# Substitutions in a minibinder against a Bet v I/Major latex protein domain

The site on this Bet v I/Major latex protein domain-containing protein from Poales mixes nonpolar side chains with acidic ones, many of them on loops. A binder has to cover the nonpolar patches while leaving nearby charges and backbone groups with partners or access to water. All structures and binding effects described here were computed, not measured.

Target sequence: MASKVELVVEVKSPADKLWTGMRESTELFPKIFPEQYKSIETVEGDGKSAGTVRLIKYTEGVPMVTFAKEKVEVADDEKKLVSYSVVDGELVSFYKNFRVTVQVTDKGSADGVGAVVNWTMDFDKASDEVPEPDVIKETAAKTFHDLDDYLLKN

Starting 65-residue binder: SREEFRRLVRSIVESFRRNASSPPEAEFYEELGEEAFRLYEDGGMSAKEALRFLLRKIREFRRRQ

In the starting model, binder helix 1 lay against target Phe67 and Asp88 to Ser93, while helix 3 reached target Glu60, Thr66, Phe94 and Glu129. Each mutant was made from, and compared with, the best design so far, called the baseline.

## F16Y and N19G

With F16Y and N19G in helix 1, the modelled interface improved. Phe16 had packed against target Phe67 and Glu90; Tyr16 kept Glu90, added Met64 and hydrogen-bonded to its backbone. Gly19 gave up the hydrogen bonds of Asn19 to target Lys69 and Asp88, and the pose shifted. The new hydroxyl may have anchored this pose, though neither substitution was isolated. Both entered the baseline.

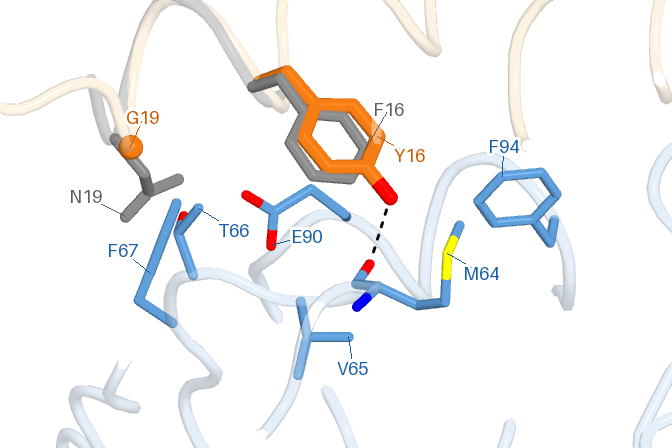
F16Y and N19G near target Met64, Phe67 and Glu90, with the old binder laid onto the new pose, old side chains gray, new ones orange and target residues blue. Only one of the repeated predictions is pictured each time, with dashes for its possible hydrogen bonds; the text goes by what most predictions agree on, which may be fewer bonds.

## L8I, R18I and L51I

Predicted binding was far weaker with L8I, R18I and L51I, and no reliable pose emerged. Arg18 had packed on target Phe67 and formed a salt bridge with Asp88, which isoleucine cannot do. Branching close to the backbone may also have disturbed helices 1 and 3.

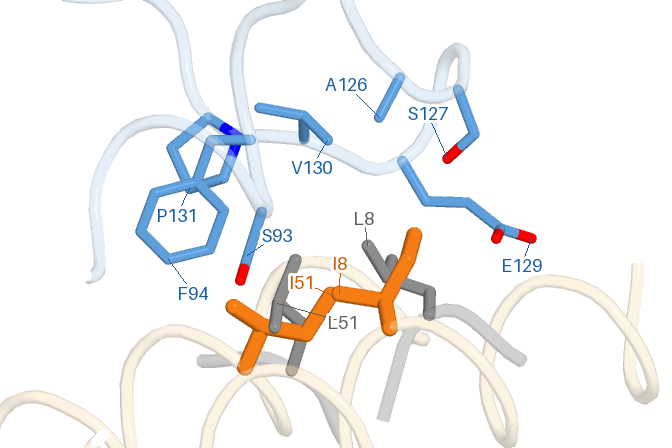
L8I and L51I near target Ser93, Phe94 and Glu129.

## S21E

S21E left predicted binding essentially unchanged and was not kept. Loop residue Ser21 had no stable target contact. Glu21 formed a salt bridge with target Lys38 but also approached Glu60, so attraction and repulsion may have cancelled.

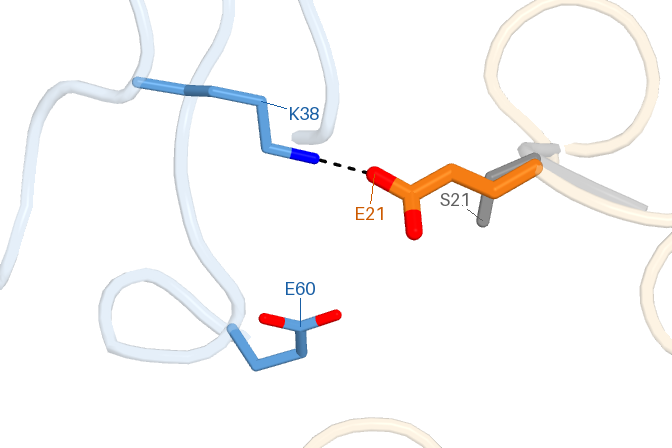
S21E with target Lys38 and Glu60.

## E4R and F5R

The pair E4R and F5R was computed to be unfavorable. Neither helix 1 position had held a consistent contact in the baseline. Arg4 grazed target Ser127 and Arg5 paired with Glu129, but binder Arg62 and Arg63 lost hold of target Pro63. The new salt bridge apparently did not compensate.

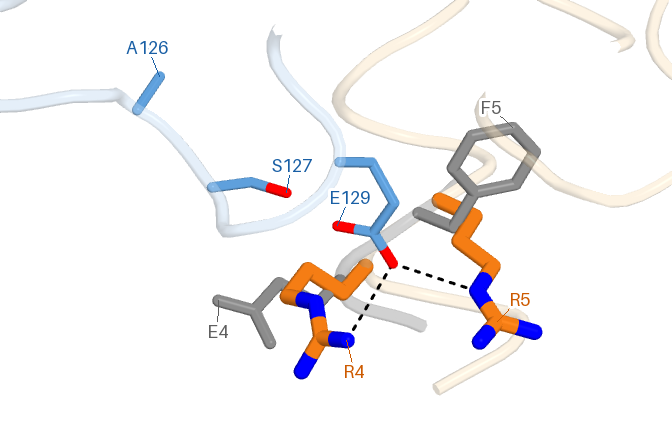
E4R and F5R near target Ser127 and Glu129.

## L51V

The modelled interface deteriorated with L51V in helix 3. Valine still packed against target Glu129, but binder Leu55 and Arg59 lost contact with target Met64. The shorter side chain may have changed how the helix sat.

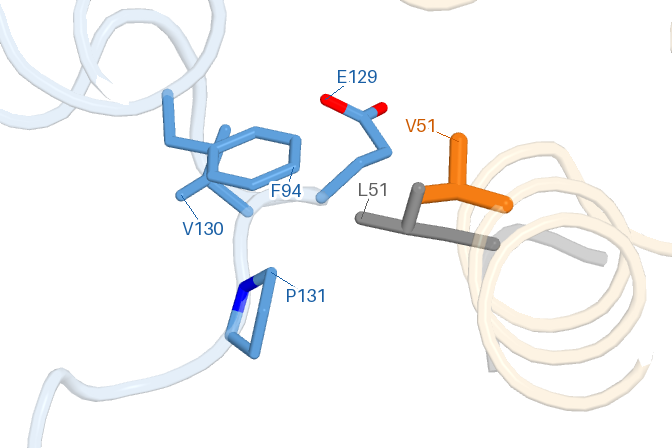
L51V near target Phe94, Glu129 and Val130.

## F5I and Y16F

Combining F5I with Y16F weakened predicted binding and left the pose uncertain. Phe5 had no persistent contact, whereas Phe16 lacked the hydroxyl that had bonded to the target Met64 backbone. That loss is a plausible cause, although Ile5 may have contributed.

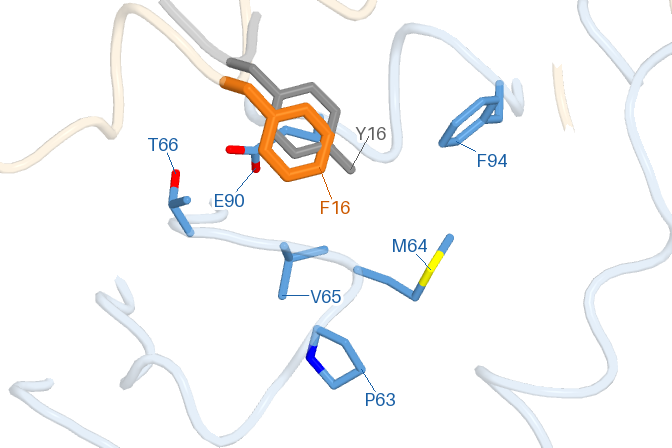
Y16F near target Met64 and Glu90.

## L51N and Q65L

L51N with Q65L was computed to be strongly unfavorable, yielding no dependable pose. Leu51 had rested against target Glu129, and the terminal Gln65 against Glu60. The substitutions shortened a nonpolar packing residue and made it polar, while removing an amide beside a target acid; either could have been costly.

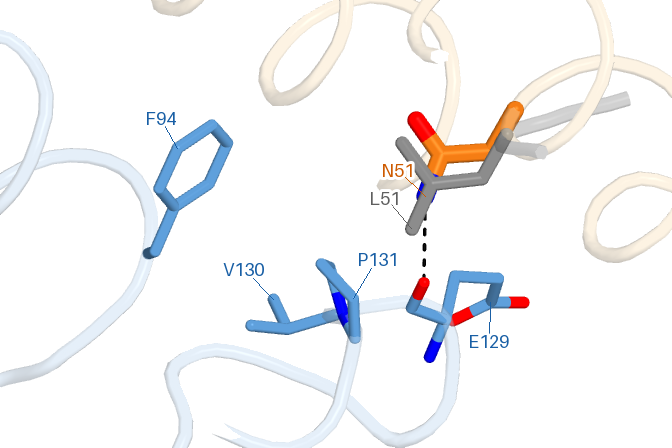
L51N near target Phe94, Glu129 and Val130.

## E4D, S15T and G19R

Predicted binding was weaker with E4D, S15T and G19R, and the binder could not be placed reliably. Glu4 had been free of stable contacts, but Ser15 lay against target Glu90 and Gly19 just brushed Thr66, Phe67 and Glu90. Larger side chains may have crowded this stretch of helix 1.

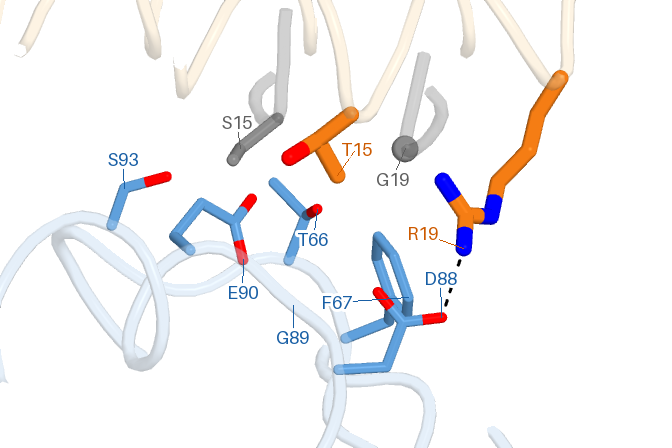
S15T and G19R near target Phe67, Glu90 and Ser93.

## S15A

S15A improved the modelled interface and joined the baseline. Alanine kept the packing against target Glu90 but lost the hydrogen bond to Ser93. Binder Leu55 gained target Pro131, while binder Arg62 stopped packing on target Thr66. A small, helix-favoring side chain apparently mattered more here than the hydroxyl.

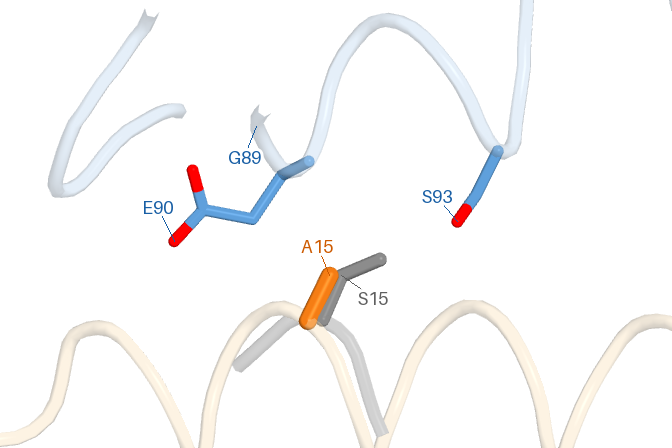
S15A with target Gly89, Glu90 and Ser93.

## A15D and R18Y

The modelled interface deteriorated sharply under A15D and R18Y, with no credible pose. Asp15 put a negative charge where alanine had touched target Glu90, and Tyr18 removed the partner of target Asp88. Both changes probably suited this acidic patch poorly.

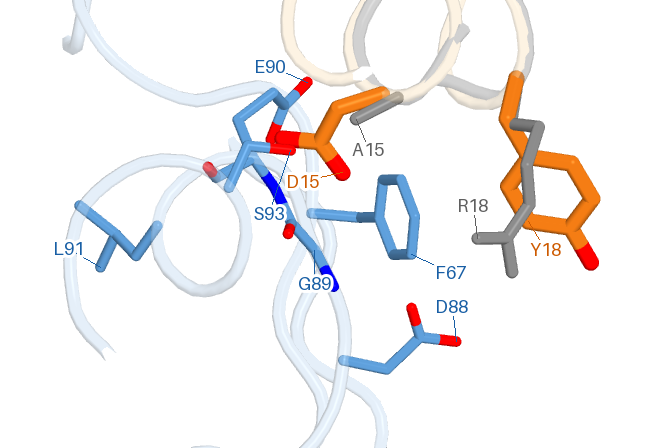
A15D and R18Y laid onto the earlier pose, near target Phe67, Asp88 and Glu90.

## G19N and R59D

G19N and R59D together made predicted binding much weaker. Asn19 packed on target Phe67 and hydrogen-bonded to Thr66. In helix 3, Asp59 kept target Pro63 and traded packing on Met64 for a bond to its backbone. However, binder Tyr16 lost its packing on target Met64, and binder Leu55 left target Pro131. Added bulk at 19 or an acid on the loop carrying target Glu60 may have outweighed the new bonds.

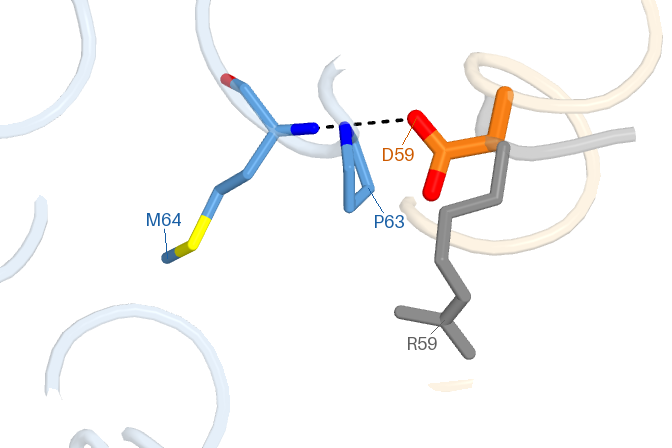
R59D with target Pro63 and Met64.

## Y16N

On its own, Y16N was computed to be highly unfavorable and gave no trustworthy pose. Asparagine can donate a hydrogen bond, but is probably too short to reach the target Met64 backbone or replace the ring between Met64 and Glu90.

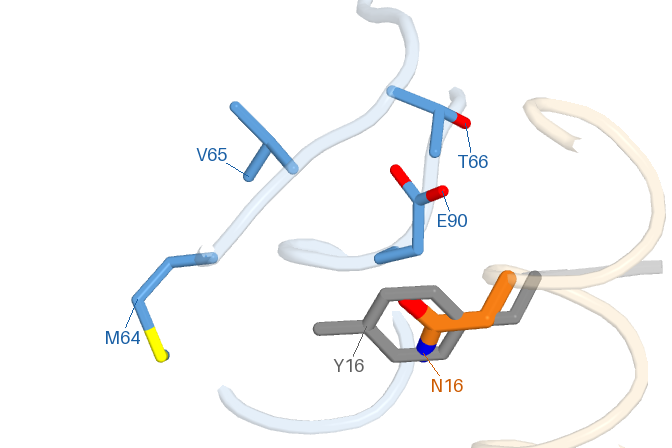
Y16N laid onto the earlier pose, near target Met64 and Glu90.

## K48H

K48H weakened predicted binding. Lys48 in helix 3 had packed against target Glu129, which histidine scarcely reached, although binder Arg62 regained target Thr66. The length and positive charge of lysine likely suited the glutamate better.

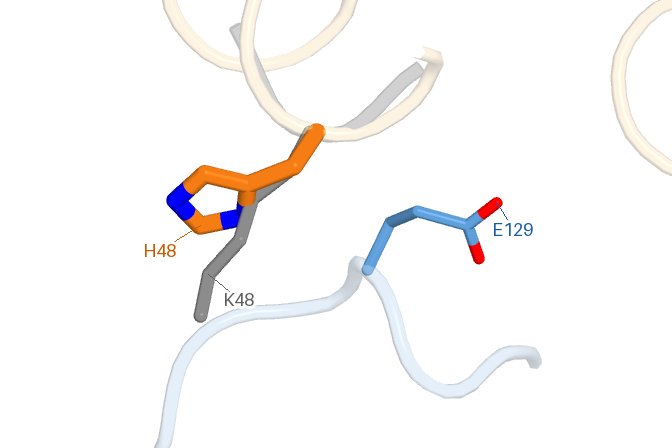
K48H with target Glu129.

## E30Q, I58V and R59N

Predicted binding became stronger with E30Q, I58V and R59N, and all were carried forward. Position 30 in helix 2 made no lasting target contact before or after, and Val58 lost a marginal one with target Pro63. Asn59 packed on target Pro63 and bonded to the Met64 backbone, as Asp59 had, but without a negative charge. Binder Ile12 also gained target Ser93, while binder Arg62 exchanged target Pro63 for Thr66. The neutral amide is a plausible contributor, but was not tested alone.

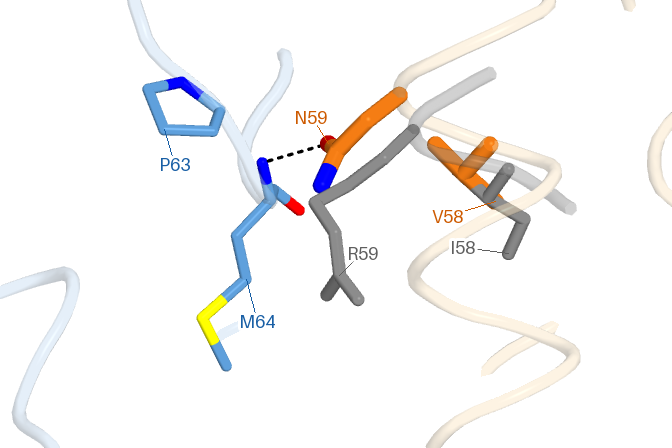
R59N and I58V near target Pro63 and Met64.

## L8M and R18Y

With L8M and R18Y, the modelled interface deteriorated severely and no pose was well supported. Leu8 had packed against target Glu129, and Tyr18 again removed the salt bridge to target Asp88. That recurring loss suggested a need for arginine, though Met8 could share the responsibility.

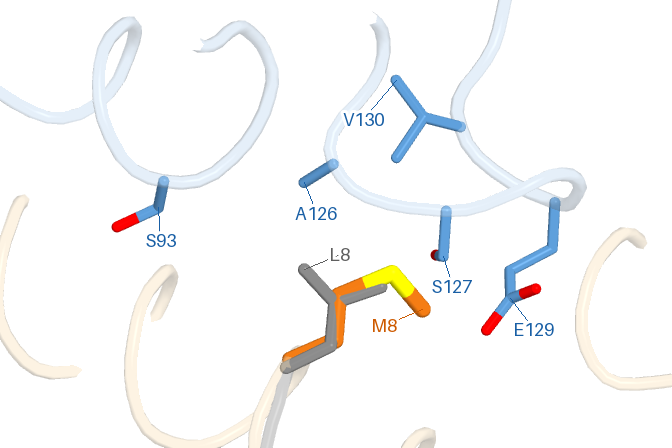
L8M laid onto the earlier pose, near target Ser93, Glu129 and Val130.

## A47Y and L51K

A47Y plus L51K gave far weaker predicted binding and an unresolved pose. Ala47 had touched target Glu129, and Leu51 both Glu129 and Val130. A ring may not have fitted at 47, and lysine, despite the nearby acid, may have been a poor replacement for nonpolar packing.

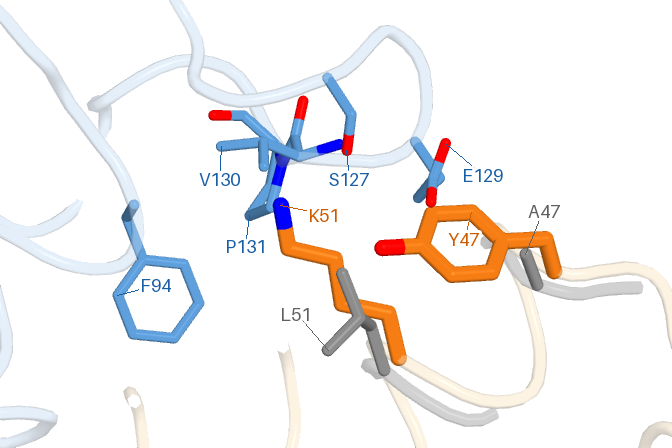
A47Y and L51K laid onto the earlier pose, near target Glu129 and Val130.

## R18P, L51V and N59D

The combination of R18P, L51V and N59D was computed to be very unfavorable, without a reliable pose. Proline removed the salt bridge to target Asp88 and probably distorted helix 1. Val51 repeated a substitution already predicted to weaken binding, and Asp59 put a charge back beside target Pro63 and Met64.

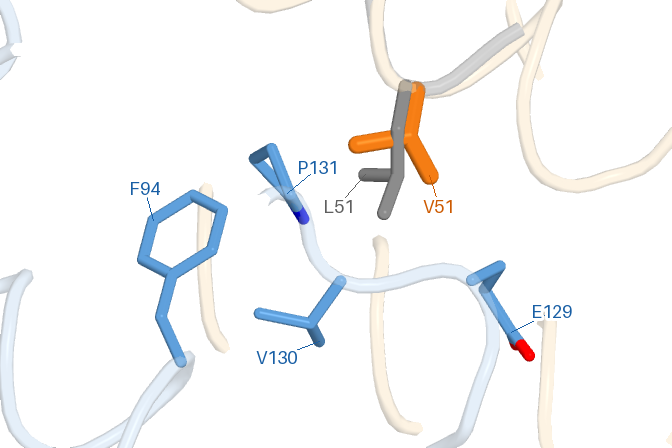
L51V laid onto the earlier pose, near target Glu129 and Val130.

## L8I and R62Y

Predicted binding fell steeply with L8I and R62Y, and the pose became uncertain. Arg62 in helix 3 had hydrogen-bonded to the backbone of target Thr59, Val62 and Val65, an arrangement that a tyrosine hydroxyl is unlikely to reproduce. Ile8 may also have altered packing at target Glu129.

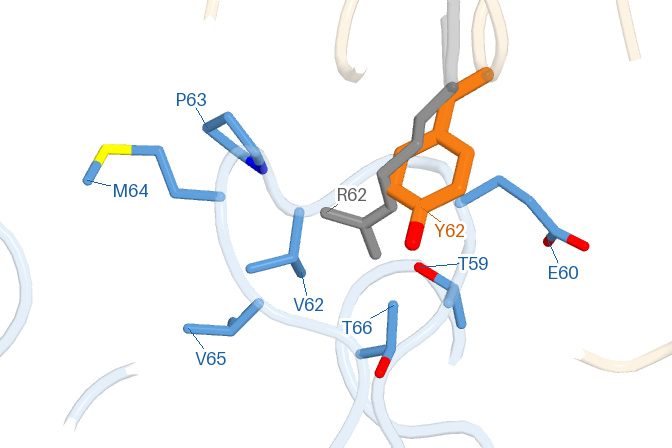
R62Y near target Thr59, Val62 and Val65.

## A47G and R62K

The modelled interface improved with A47G and R62K, and both were kept. Lys62 preserved those backbone hydrogen bonds and the packing on target Glu60, while exchanging Thr66 for Pro63. Gly47 only skimmed target Glu129. Binder Leu55 gained target Met64 and binder Gln65 gained target Glu60, whereas binder Leu8 and Tyr16 lost target Glu129 and Thr66, respectively. The compact ammonium group may have fitted the loop better, but the two effects were not separated.

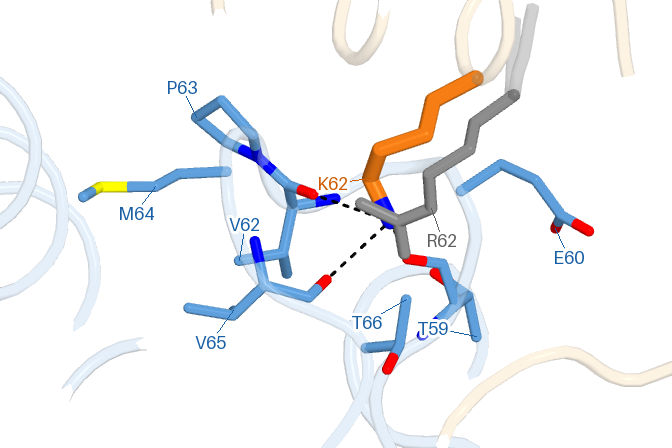
R62K near target Thr59, Val62, Pro63 and Val65.

## Final design

This last mutant was the best overall, with a confidently modelled interface and far stronger predicted binding than the start. It carried S15A, F16Y, N19G, E30Q, A47G, I58V, R59N and R62K.

Final sequence: SREEFRRLVRSIVEAYRRGASSPPEAEFYQELGEEAFRLYEDGGMSGKEALRFLLRKVNEFKRRQ

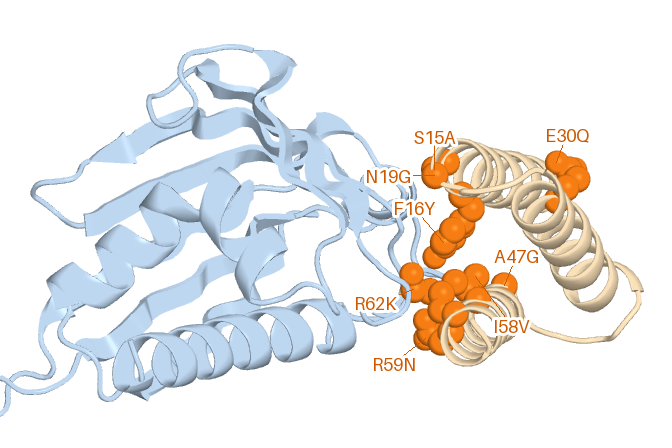
The final complex, with the target pale blue, the binder pale orange and side chains that differ from the start as orange spheres.

## What the predictions favor

In helix 1, the predictions favored tyrosine at 16, to pack on target Met64 and Glu90 and bond to the Met64 backbone. It was flanked by alanine at 15, glycine at 19 and an arginine at 18 that paired with target Asp88. Binder Ser11 and Ile12 held target Ser93 and Phe94, although neither was varied.

In helix 3, they favored lysine at 48 beside target Glu129 and leucine at 51 against Glu129 and Val130, with the unvaried Leu55 covering target Met64 and Phe94. The backbone of the target loop from Thr59 to Val65 was best served by a neutral amide at binder position 59 and lysine at 62.

The predictions argued against shortening binder residues 16 or 51. Less certainly, since these changes came only in combinations, they disfavored replacing Arg18, acids at 15 or 59, bulk at 19 or 47, and tyrosine at 62. New salt bridges at the edge of the site brought no computed gain.